Antibody mutations against a TusA family sulfurtransferase

One glutamate stands out at this site: it lies on a strand between two aspartates, and both antibody chains reach it. It belongs to the target, a cyanobacterial-group protein of the TusA sulfurtransferase family.

Target sequence: MAALARFLGGSLLVADFELDLRGVACPMNFVKTRLFLDKIQEGDLVTVLLDGGEPVESVSESVVQDGHTLESKSEAAEGHFKLSIRKGRF

Starting antibody Fv: VH: QVQLVQSGAEVKKPGASVKVSCKASGYNATAQPISWVRQAPGQGIEWMGWIEFSDGDTNYAQKVQGRVTMTTDRSTSTAYMDLRSLRSDDTAVYYCARFTPIIDADDELTWTLSVWGQGTTVTVSS VL: DVVMTQSPLSLPVTLGQPASISCRSSQSSNNDNAIRYLNWFQQRPGQSPRRLIYKVSNRISGVPDRFSGSGSGTDFTLKISRVEAEDVGFYYCMQHTEGTMTFGGGTKVEIK

This is the structural model for those sequences.
């Protein structure tokens, strides 16, 4: 996994990220989502880009079961989905 | 969504100073640094520097080093750019823009300027 | 000290036809200095810039698929497969390295 960065040396503040998983098939899309969430801090926000259908359902359910907060789910005009996930205590 | 709203247009004389504000609003509005750029009439975009809300850390472009001071007020979620000793070639539209880190499918980290303010026109003339 | 040079400076295009914009870096790769983080921005008339493409070829969410980016080393290209009326404006490449950034000079796309 690439190192997770706080921009330019890091901050103690809550950060936000984009995780672009368009074109990544199941199960790797939810595996990569979980692994990324494990690397960031409680309260961080990540917006995950996913192809529609099964990936959206699987990732959405998985992150909530893992104790994170799904703050929004929306479809982009070109057909992919955006999930905004707040990192929980795990 | 994060939005950036800048202060209004300014007309200044050479030798004066200008301070442009950039108010960030929305969820996690202050989570990322703010970059300042400018665009002179009929010209391209010139980077001026960035500032981190968390600790006030700055990085200034060499061309404006010594004349620029960037500050933040976390209580109002506002970034400021103060440019001193104005010259006529400082006439430009000044933009603030917010960083966003992006991780791609290959786990490579990068970033882009995701949200831009509406711009602030600064005119320096005698 | 990286300079990004765009060409052409002005690109009149017939509606529905392709457009191609070049961005070239002064920084050459002797052994490690290829540009890796090349972005593209669009600025419509009277508007602020908006992001189009990150890391050479990755389209930003919400950007139409008629936009594509390519290139490596010091030479990069933005293509619009079929120009539409809303594509009028300026296009800028931007590279970033270790917290600094440099924009290209811009290319004006207009309908002829």
């Amino acid at each position: 996994m690439a190192a997770l960065a706080r921009f330019l040396g890091g901050s103690l503040l809550v950060a936000d990220f984009e995780l672009d998983l368009r074109g990544v098939a199941c199960p790797m899309n939810f595996v990569k989502t979980r692994l990324f969430l494990d690397k960031i801090q409680e309260g961080d926000l990540v917006t995950v880009l996913l192809d529609g259908g099964e990936p959206v359902e699987s990732v959405s359910e998985s992150v909530v079961q893992d104790g994170h907060t799904l703050e929004s789910k929306s479809e982009a005009a070109e057909g992919h989905f955006k999930l905004s996930i707040r990192k929980g205590r795990f | 969504q994060v939005q950036l709203v800048q202060s209004g247009a300014e007309v200044k004389k050479p030798g004066a100073s200008v301070k442009v504000s950039c108010k960030a609003s929305g969820y996690n509005a202050t989570a990322q640094p703010i970059s300042w750029v400018r665009q002179a009439p009929g010209q391209g975009i010139e980077w001026m520097g960035w500032i981190e809300f968390s600790d006030g850390d700055t990085n200034y472009a060499q061309k404006v080093q010594g004349r620029v001071t960037m500050t933040t007020d976390r209580s109002t979620s506002t970034a400021y750019m103060d440019l001193r000793s104005l010259r006529s070639d400082d006439t430009a539209v000044y933009y603030c823009a917010r960083f966003t880190p992006i991780i791609d499918a290959d786990d490579e980290l990068t970033w882009t300027l995701s949200v831009w303010g509406q711009g602030t026109t600064v005119t320096v003339s005698s | 000290d990286v300079v990004m040079t765009q060409s052409p400076l002005s690109l009149p295009v017939t509606l529905g036809q392709p457009a191609s914009i070049s961005c070239r870096s002064s920084q050459s790769s002797n052994n490690d200095n290829a540009i890796r983080y090349l972005n593209w921005f669009q600025q419509r008339p009277g508007q602020s810039p908006r992001r189009l493409i990150y890391k050479v070829s990755n389209r930003i969410s919400g950007v139409p698929d008629r936009f594509s980016g390519s290139g490596s080393g010091t030479d990069f290209t933005l293509k619009i497969s079929r120009v539409e009326a809303e594509d009028v404006g300026f296009y800028y490449c931007m590279q970033h390295t270790e917290g600094t950034m440099t924009f290209g000079g811009g290319t004006k796309v207009e309908i002829k």

Numbering runs sequentially along each chain. The glutamate is target E18, flanked by D16 and D20, and the heavy-chain CDR-H3 loop pairs with this strand. All structures and binding effects here come from evaluating computer-modelled interfaces, with nothing measured. Each round mutates the best design so far, the incumbent.

Round 1. Heavy-chain I102 packs against target E18, while light-chain E98 in CDR-L3 has no steady contact. How would you characterise binding after I102→K/E98→I?

Prediction: Greatly impaired. No reliable pose emerges. Losing the isoleucine's packing may be responsible, but the two effects cannot be separated.

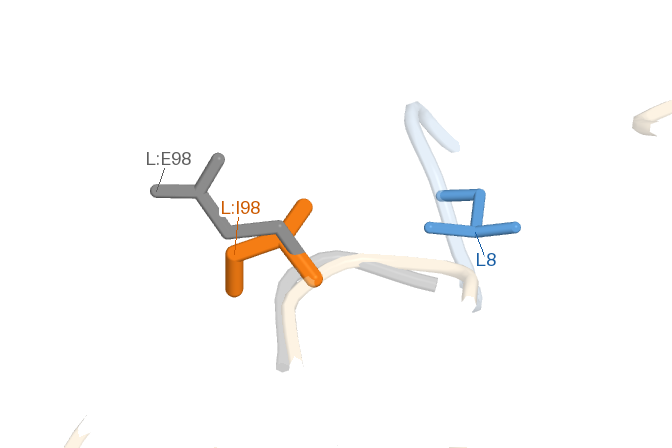
Light-chain E98→I near target L8, overlaid on the earlier pose, with the old side chain gray, the new one orange and target residues blue. Throughout, dashed lines are the polar contacts of just the one model drawn; some don't hold up in repeat predictions, and the text doesn't count them.

Round 2. Heavy-chain P101 in CDR-H3 rests on target D16 and F17 and shares a backbone hydrogen bond with E18. True or false: P101→D would cost some binding.

Prediction: True, binding is lost. The backbone bond survives, but the packing disappears. Aspartate probably replaces the nonpolar ring poorly, especially beside acidic D16.

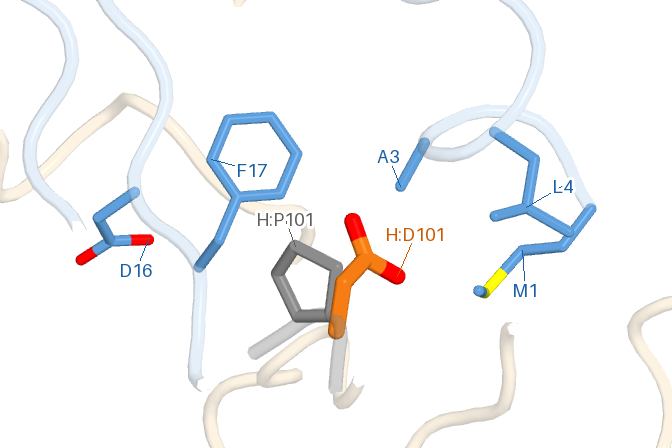
Heavy-chain P101→D with target L4, D16 and F17.

Round 3. In heavy-chain CDR-H1, A31 touches target A15, and Q32 hydrogen-bonds to the backbone and side chain of D16. Would A31→M/Q32→F be expected to raise or lower binding?

Prediction: Lower it sharply. The model cannot place the antibody with confidence. Phenylalanine cannot supply glutamine's hydrogen bonds, though added bulk at either position could also matter.

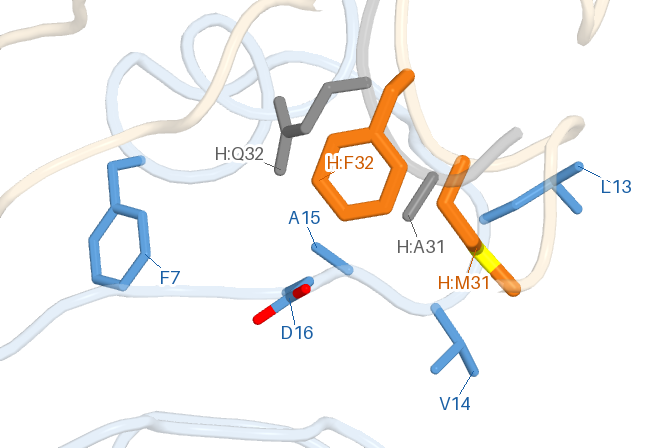
Heavy-chain A31→M/Q32→F with target V14, A15 and D16.

Round 4. Light-chain framework Y54 hydrogen-bonds to target D20, and light-chain G99 in CDR-L3 makes no lasting contact. Does Y54→K/G99→A undermine the incumbent?

Prediction: Yes, severely. No dependable complex forms. Lysine complements D20 in charge but may lack tyrosine's fit, or the loop may need its glycine.

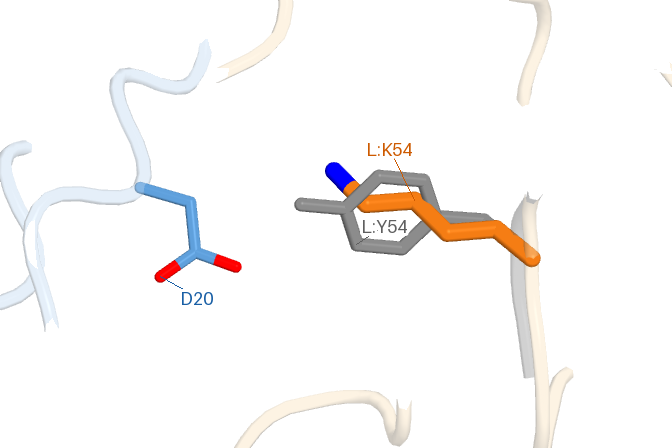
Light-chain Y54→K beside target D20, overlaid on the earlier pose.

Round 5. Heavy-chain T110 in CDR-H3 has no steady target contact. Is T110→S enhancing, neutral or detrimental to modelled affinity?

Prediction: Neutral. Serine also stays clear of the target, so the missing methyl group seems unimportant. The starting design remains the incumbent.

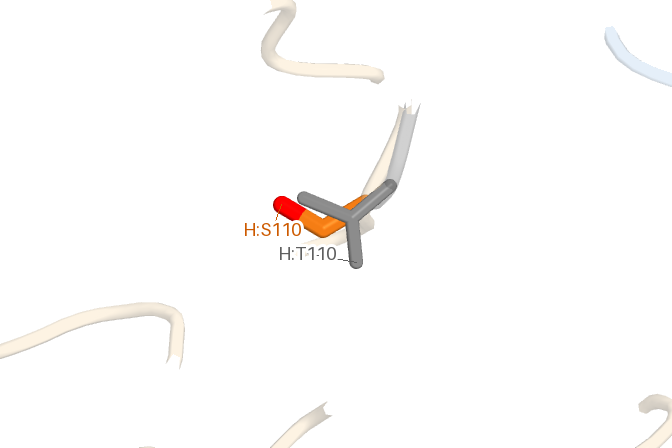
Heavy-chain T110→S, with no target residue near enough to draw.

Round 6. Neighbouring heavy-chain W111 also lacks a steady contact. Characterise the binding outcome of W111→L.

Prediction: Greatly improved, and the mutation is carried forward. The pose shifts, and leucine packs on target helix residues F7 and L8. Heavy-chain Q32 now reaches target V14, while heavy-chain P33 and E52 reach L12. The smaller side chain plausibly lets the antibody settle onto this hydrophobic patch.

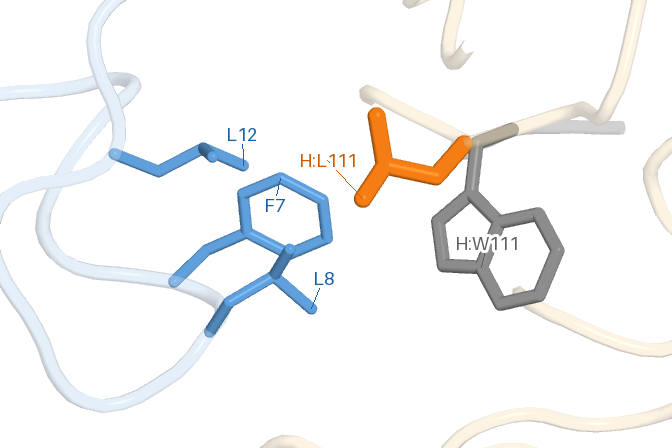
Heavy-chain W111→L with target F7, L8 and L12.

Round 7. The backbone of heavy-chain A105 in CDR-H3 hydrogen-bonds to target K32 and to the backbone of D20. True or false: A105→P would weaken binding.

Prediction: True, by a wide margin. Proline packs on D20 and V24 and keeps the K32 bond, but the D20 backbone bond vanishes. Having no amide hydrogen, proline probably interrupts the strand pairing.

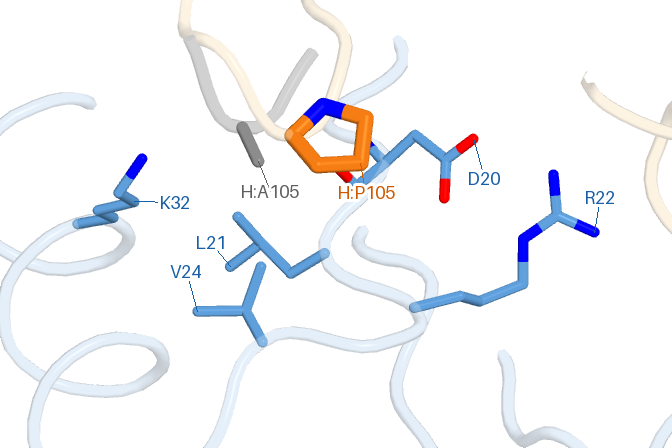
Heavy-chain A105→P with target D20, V24 and K32.

Round 8. Heavy-chain Q32 now packs on target V14 and D16 and bonds to the backbone of A15 and D16. Light-chain Y54 touches and bonds to target D20. Would Q32→L/Y54→K raise or lower expected binding?

Prediction: Lower it greatly. No trustworthy pose is found. Both mutations remove hydrogen-bonding groups from the strand, and either could be responsible.

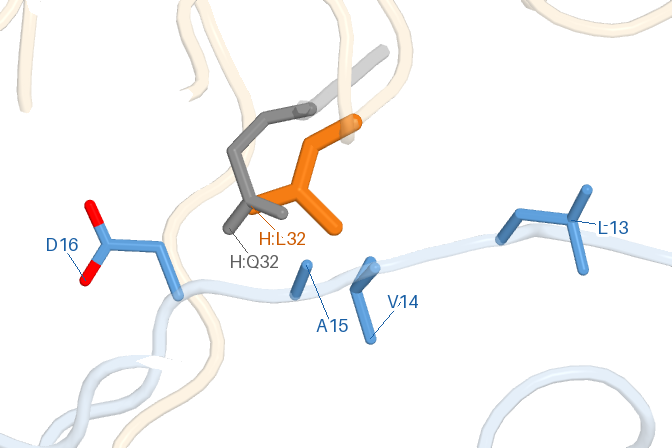
Heavy-chain Q32→L with target V14, A15 and D16, overlaid on the earlier pose.

Round 9. Light-chain S61 in CDR-L2 hydrogen-bonds to target H80 and K82. Does S61→P undermine what the incumbent does well?

Prediction: Yes, heavily. Proline packs on L49 and K82 but forms neither bond, and the distant heavy chain loses contacts with target V14 and L8. A small hydroxyl group seems to suit this polar spot.

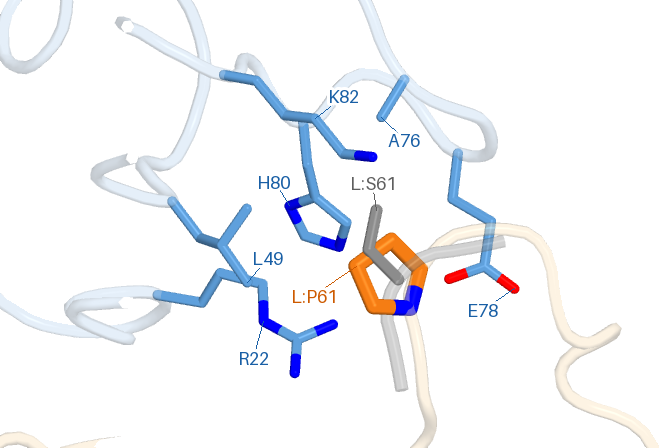
Light-chain S61→P with target L49, H80 and K82.

Round 10. Heavy-chain P101 now packs on target V14 and F17, still pairing with the E18 backbone. Classify the effect of P101→N on modelled affinity.

Prediction: Detrimental. Asparagine keeps the F17 and E18 contacts and adds a bond to the D16 backbone, but loses V14. As with aspartate, a polar group apparently cannot replace proline's packing and rigidity.

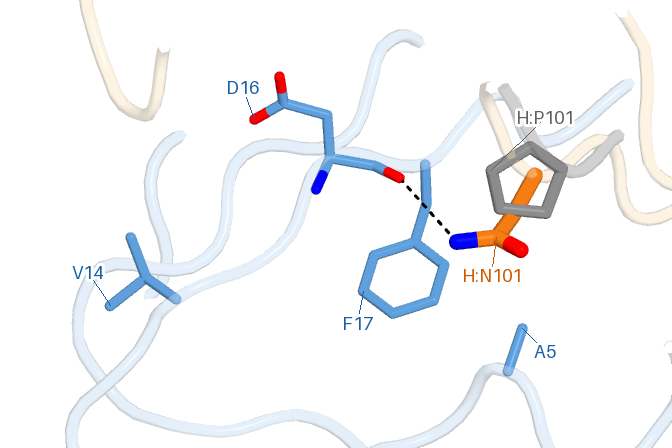
Heavy-chain P101→N with target V14, D16 and F17.

Round 11. Heavy-chain I102 still lies against target E18. What happens to binding with I102→E?

Prediction: It is greatly impaired, and the pose becomes uncertain. Repulsion from E18 may contribute, but lysine also fared badly in round 1, albeit with a second mutation. The likelier common need is a nonpolar, strand-favouring side chain.

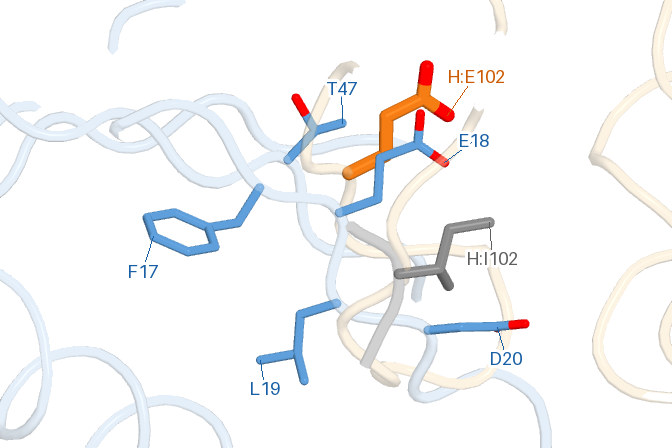
Heavy-chain I102→E with target E18, L19 and D20, overlaid on the earlier pose.

Round 12. Heavy-chain P33 in CDR-H1 packs on target L12 and V14, while heavy-chain F99 in CDR-H3 grazes L8. True or false: P33→S/F99→H would cost some binding.

Prediction: False; binding is about the same, and the incumbent stays. The pose shifts, serine meets target F7, and histidine just brushes it. Contacts with L12, L13 and V14 are lost, so the F7 packing may compensate.

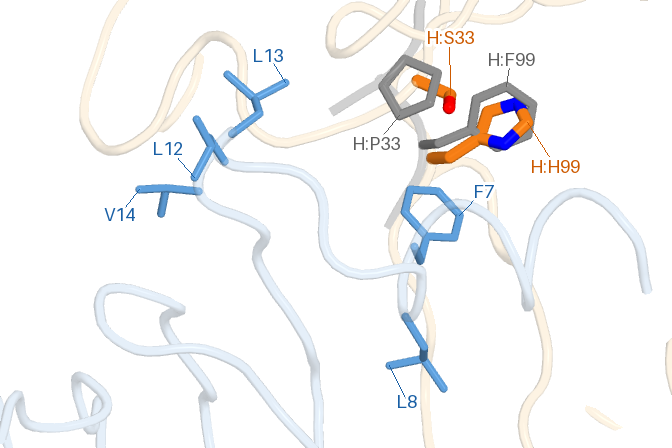
Heavy-chain P33→S/F99→H with target F7, L8, L12 and V14.

Round 13. Heavy-chain A105 holds target D20 and K32 through its backbone. Would A105→E be expected to raise or lower binding?

Prediction: Lower it steeply. No convincing arrangement is found. Glutamate keeps the amide hydrogen that proline lacks, but brings bulk and negative charge near D20. This position seems to need both a free amide and a small side chain.

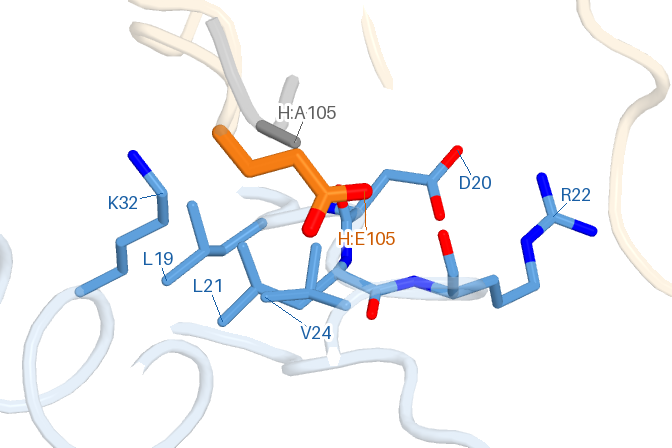
Heavy-chain A105→E with target D20, V24 and K32, overlaid on the earlier pose.

Round 14. Heavy-chain D107 in CDR-H3 forms a salt bridge with target K39, and light-chain S61 bonds to H80 and K82. Does D107→W/S61→R undermine the incumbent?

Prediction: Yes, drastically. The complex cannot be modelled reliably. Tryptophan cannot make the salt bridge, and arginine puts a long cation near K82, but their shares are unknown.

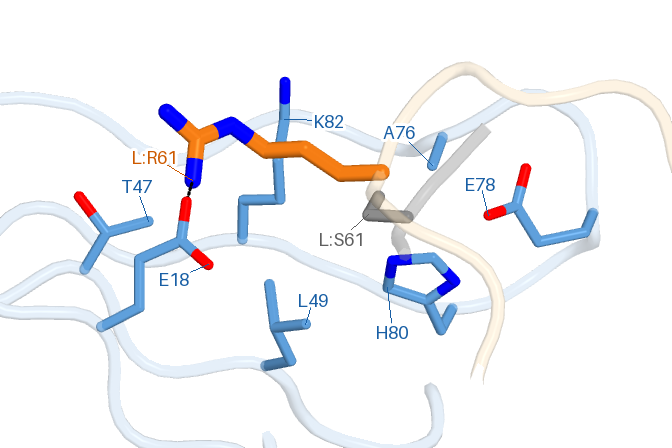
Light-chain S61→R with target L49, H80 and K82.

Round 15. Heavy-chain F99 makes only glancing contact with target L8. Is F99→M enhancing, neutral or detrimental to modelled affinity?

Prediction: Enhancing, and it joins the incumbent. Methionine skims target L12, heavy-chain E52 gains packing on L13, and light-chain H96 leaves F7. A flexible side chain may ease the fit, though these small changes hardly explain the gain.

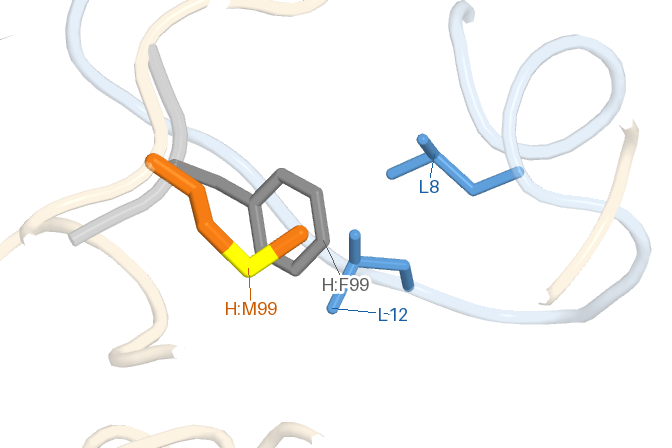
Heavy-chain F99→M with target L8 and L12.

Round 16. Light-chain R59 in CDR-L2 hydrogen-bonds through its backbone to target R22. Characterise the binding outcome of R59→E.

Prediction: Impaired. The backbone bond persists, so the contacts offer no clear explanation. Reversing the charge may be unfavourable near an acidic strand.

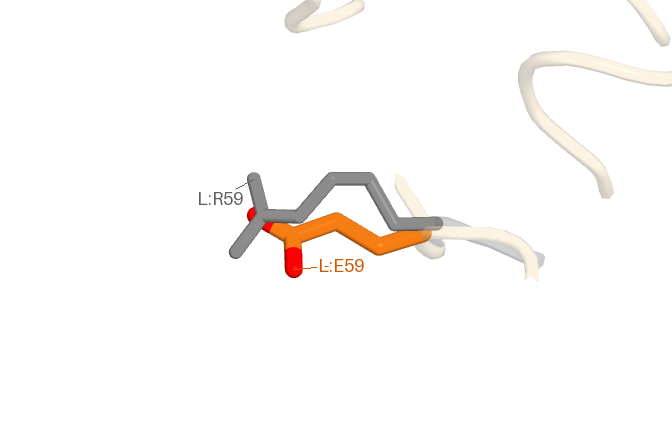
Light-chain R59→E, with no target residue near enough to draw.

Round 17. Heavy-chain D104 in CDR-H3 lightly touches target L19 and D20. True or false: D104→E would reduce binding.

Prediction: True, and by a lot. Glutamate only brushes D20, and the heavy chain loses packing on target L12, L13 and V14 despite gains elsewhere. The shorter aspartate may help shape the loop.

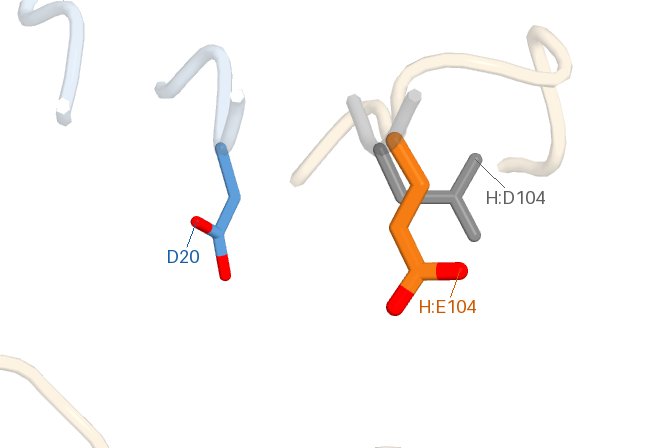
Heavy-chain D104→E beside target D20.

Round 18. Heavy-chain Q32 packs on target V14 and D16 and bonds to the A15 and D16 backbone. Heavy-chain E52 in CDR-H2 packs on target L12 and L13 and bonds to the L13 backbone. Would Q32→N/E52→N raise or lower expected binding?

Prediction: Raise it, and both mutations are kept. N32 gives up V14 but retains both backbone bonds, while N52 keeps its predecessor's contacts and adds a bond to the target S11 backbone. Short amides appear to suit this exposed backbone, though neither can be credited alone.

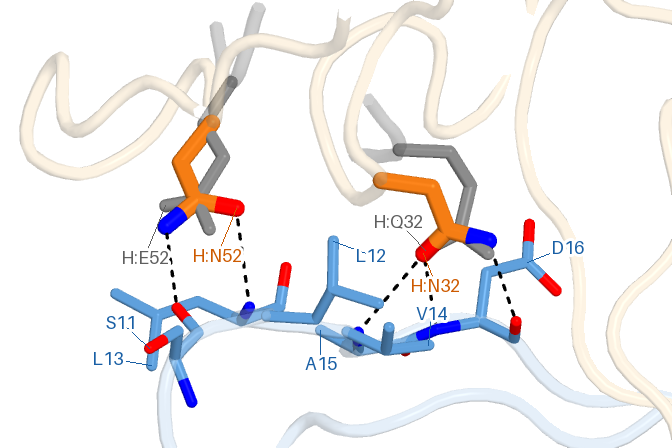
Heavy-chain Q32→N/E52→N with target S11, L12, L13, A15 and D16.

The best design overall carries heavy-chain Q32→N/E52→N/F99→M/W111→L. It has a confidently modelled interface and is predicted to bind far better than the start.

Final sequence: VH: QVQLVQSGAEVKKPGASVKVSCKASGYNATANPISWVRQAPGQGIEWMGWINFSDGDTNYAQKVQGRVTMTTDRSTSTAYMDLRSLRSDDTAVYYCARMTPIIDADDELTLTLSVWGQGTTVTVSS VL: DVVMTQSPLSLPVTLGQPASISCRSSQSSNNDNAIRYLNWFQQRPGQSPRRLIYKVSNRISGVPDRFSGSGSGTDFTLKISRVEAEDVGFYYCMQHTEGTMTFGGGTKVEIK

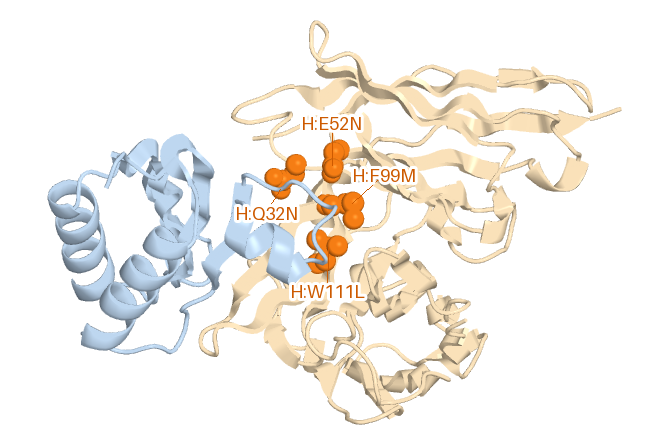
The final complex, with the target pale blue, the antibody pale orange and the changed side chains as orange spheres.

Against this target, the predictions favour backbone pairing with E18 and D20, supported by heavy-chain P101, nonpolar I102 and I103, short acidic D104 and small A105. They also favour hydrophobic cover for target F7, L8 and L12, with leucine at heavy-chain 111 and methionine at 99. In the final model, heavy-chain L109 covers F7 and L8, so L111 may help mainly by making room.

Along the target backbone from S11 to D16, the favoured partners are short amides at heavy-chain 32 and 52. The model also retains salt bridges from heavy-chain R98 and D107 to target D16 and K39, and from light-chain R51 to E18. Light-chain Y54 and S61 supply hydroxyls for target D20 and H80, though Y54 is never mutated alone.

The predictions argue against polar replacements at heavy-chain 101, charge at 102, extra length at 104 or 105, proline at heavy-chain 105 or light-chain 61, and an acid at light-chain 59.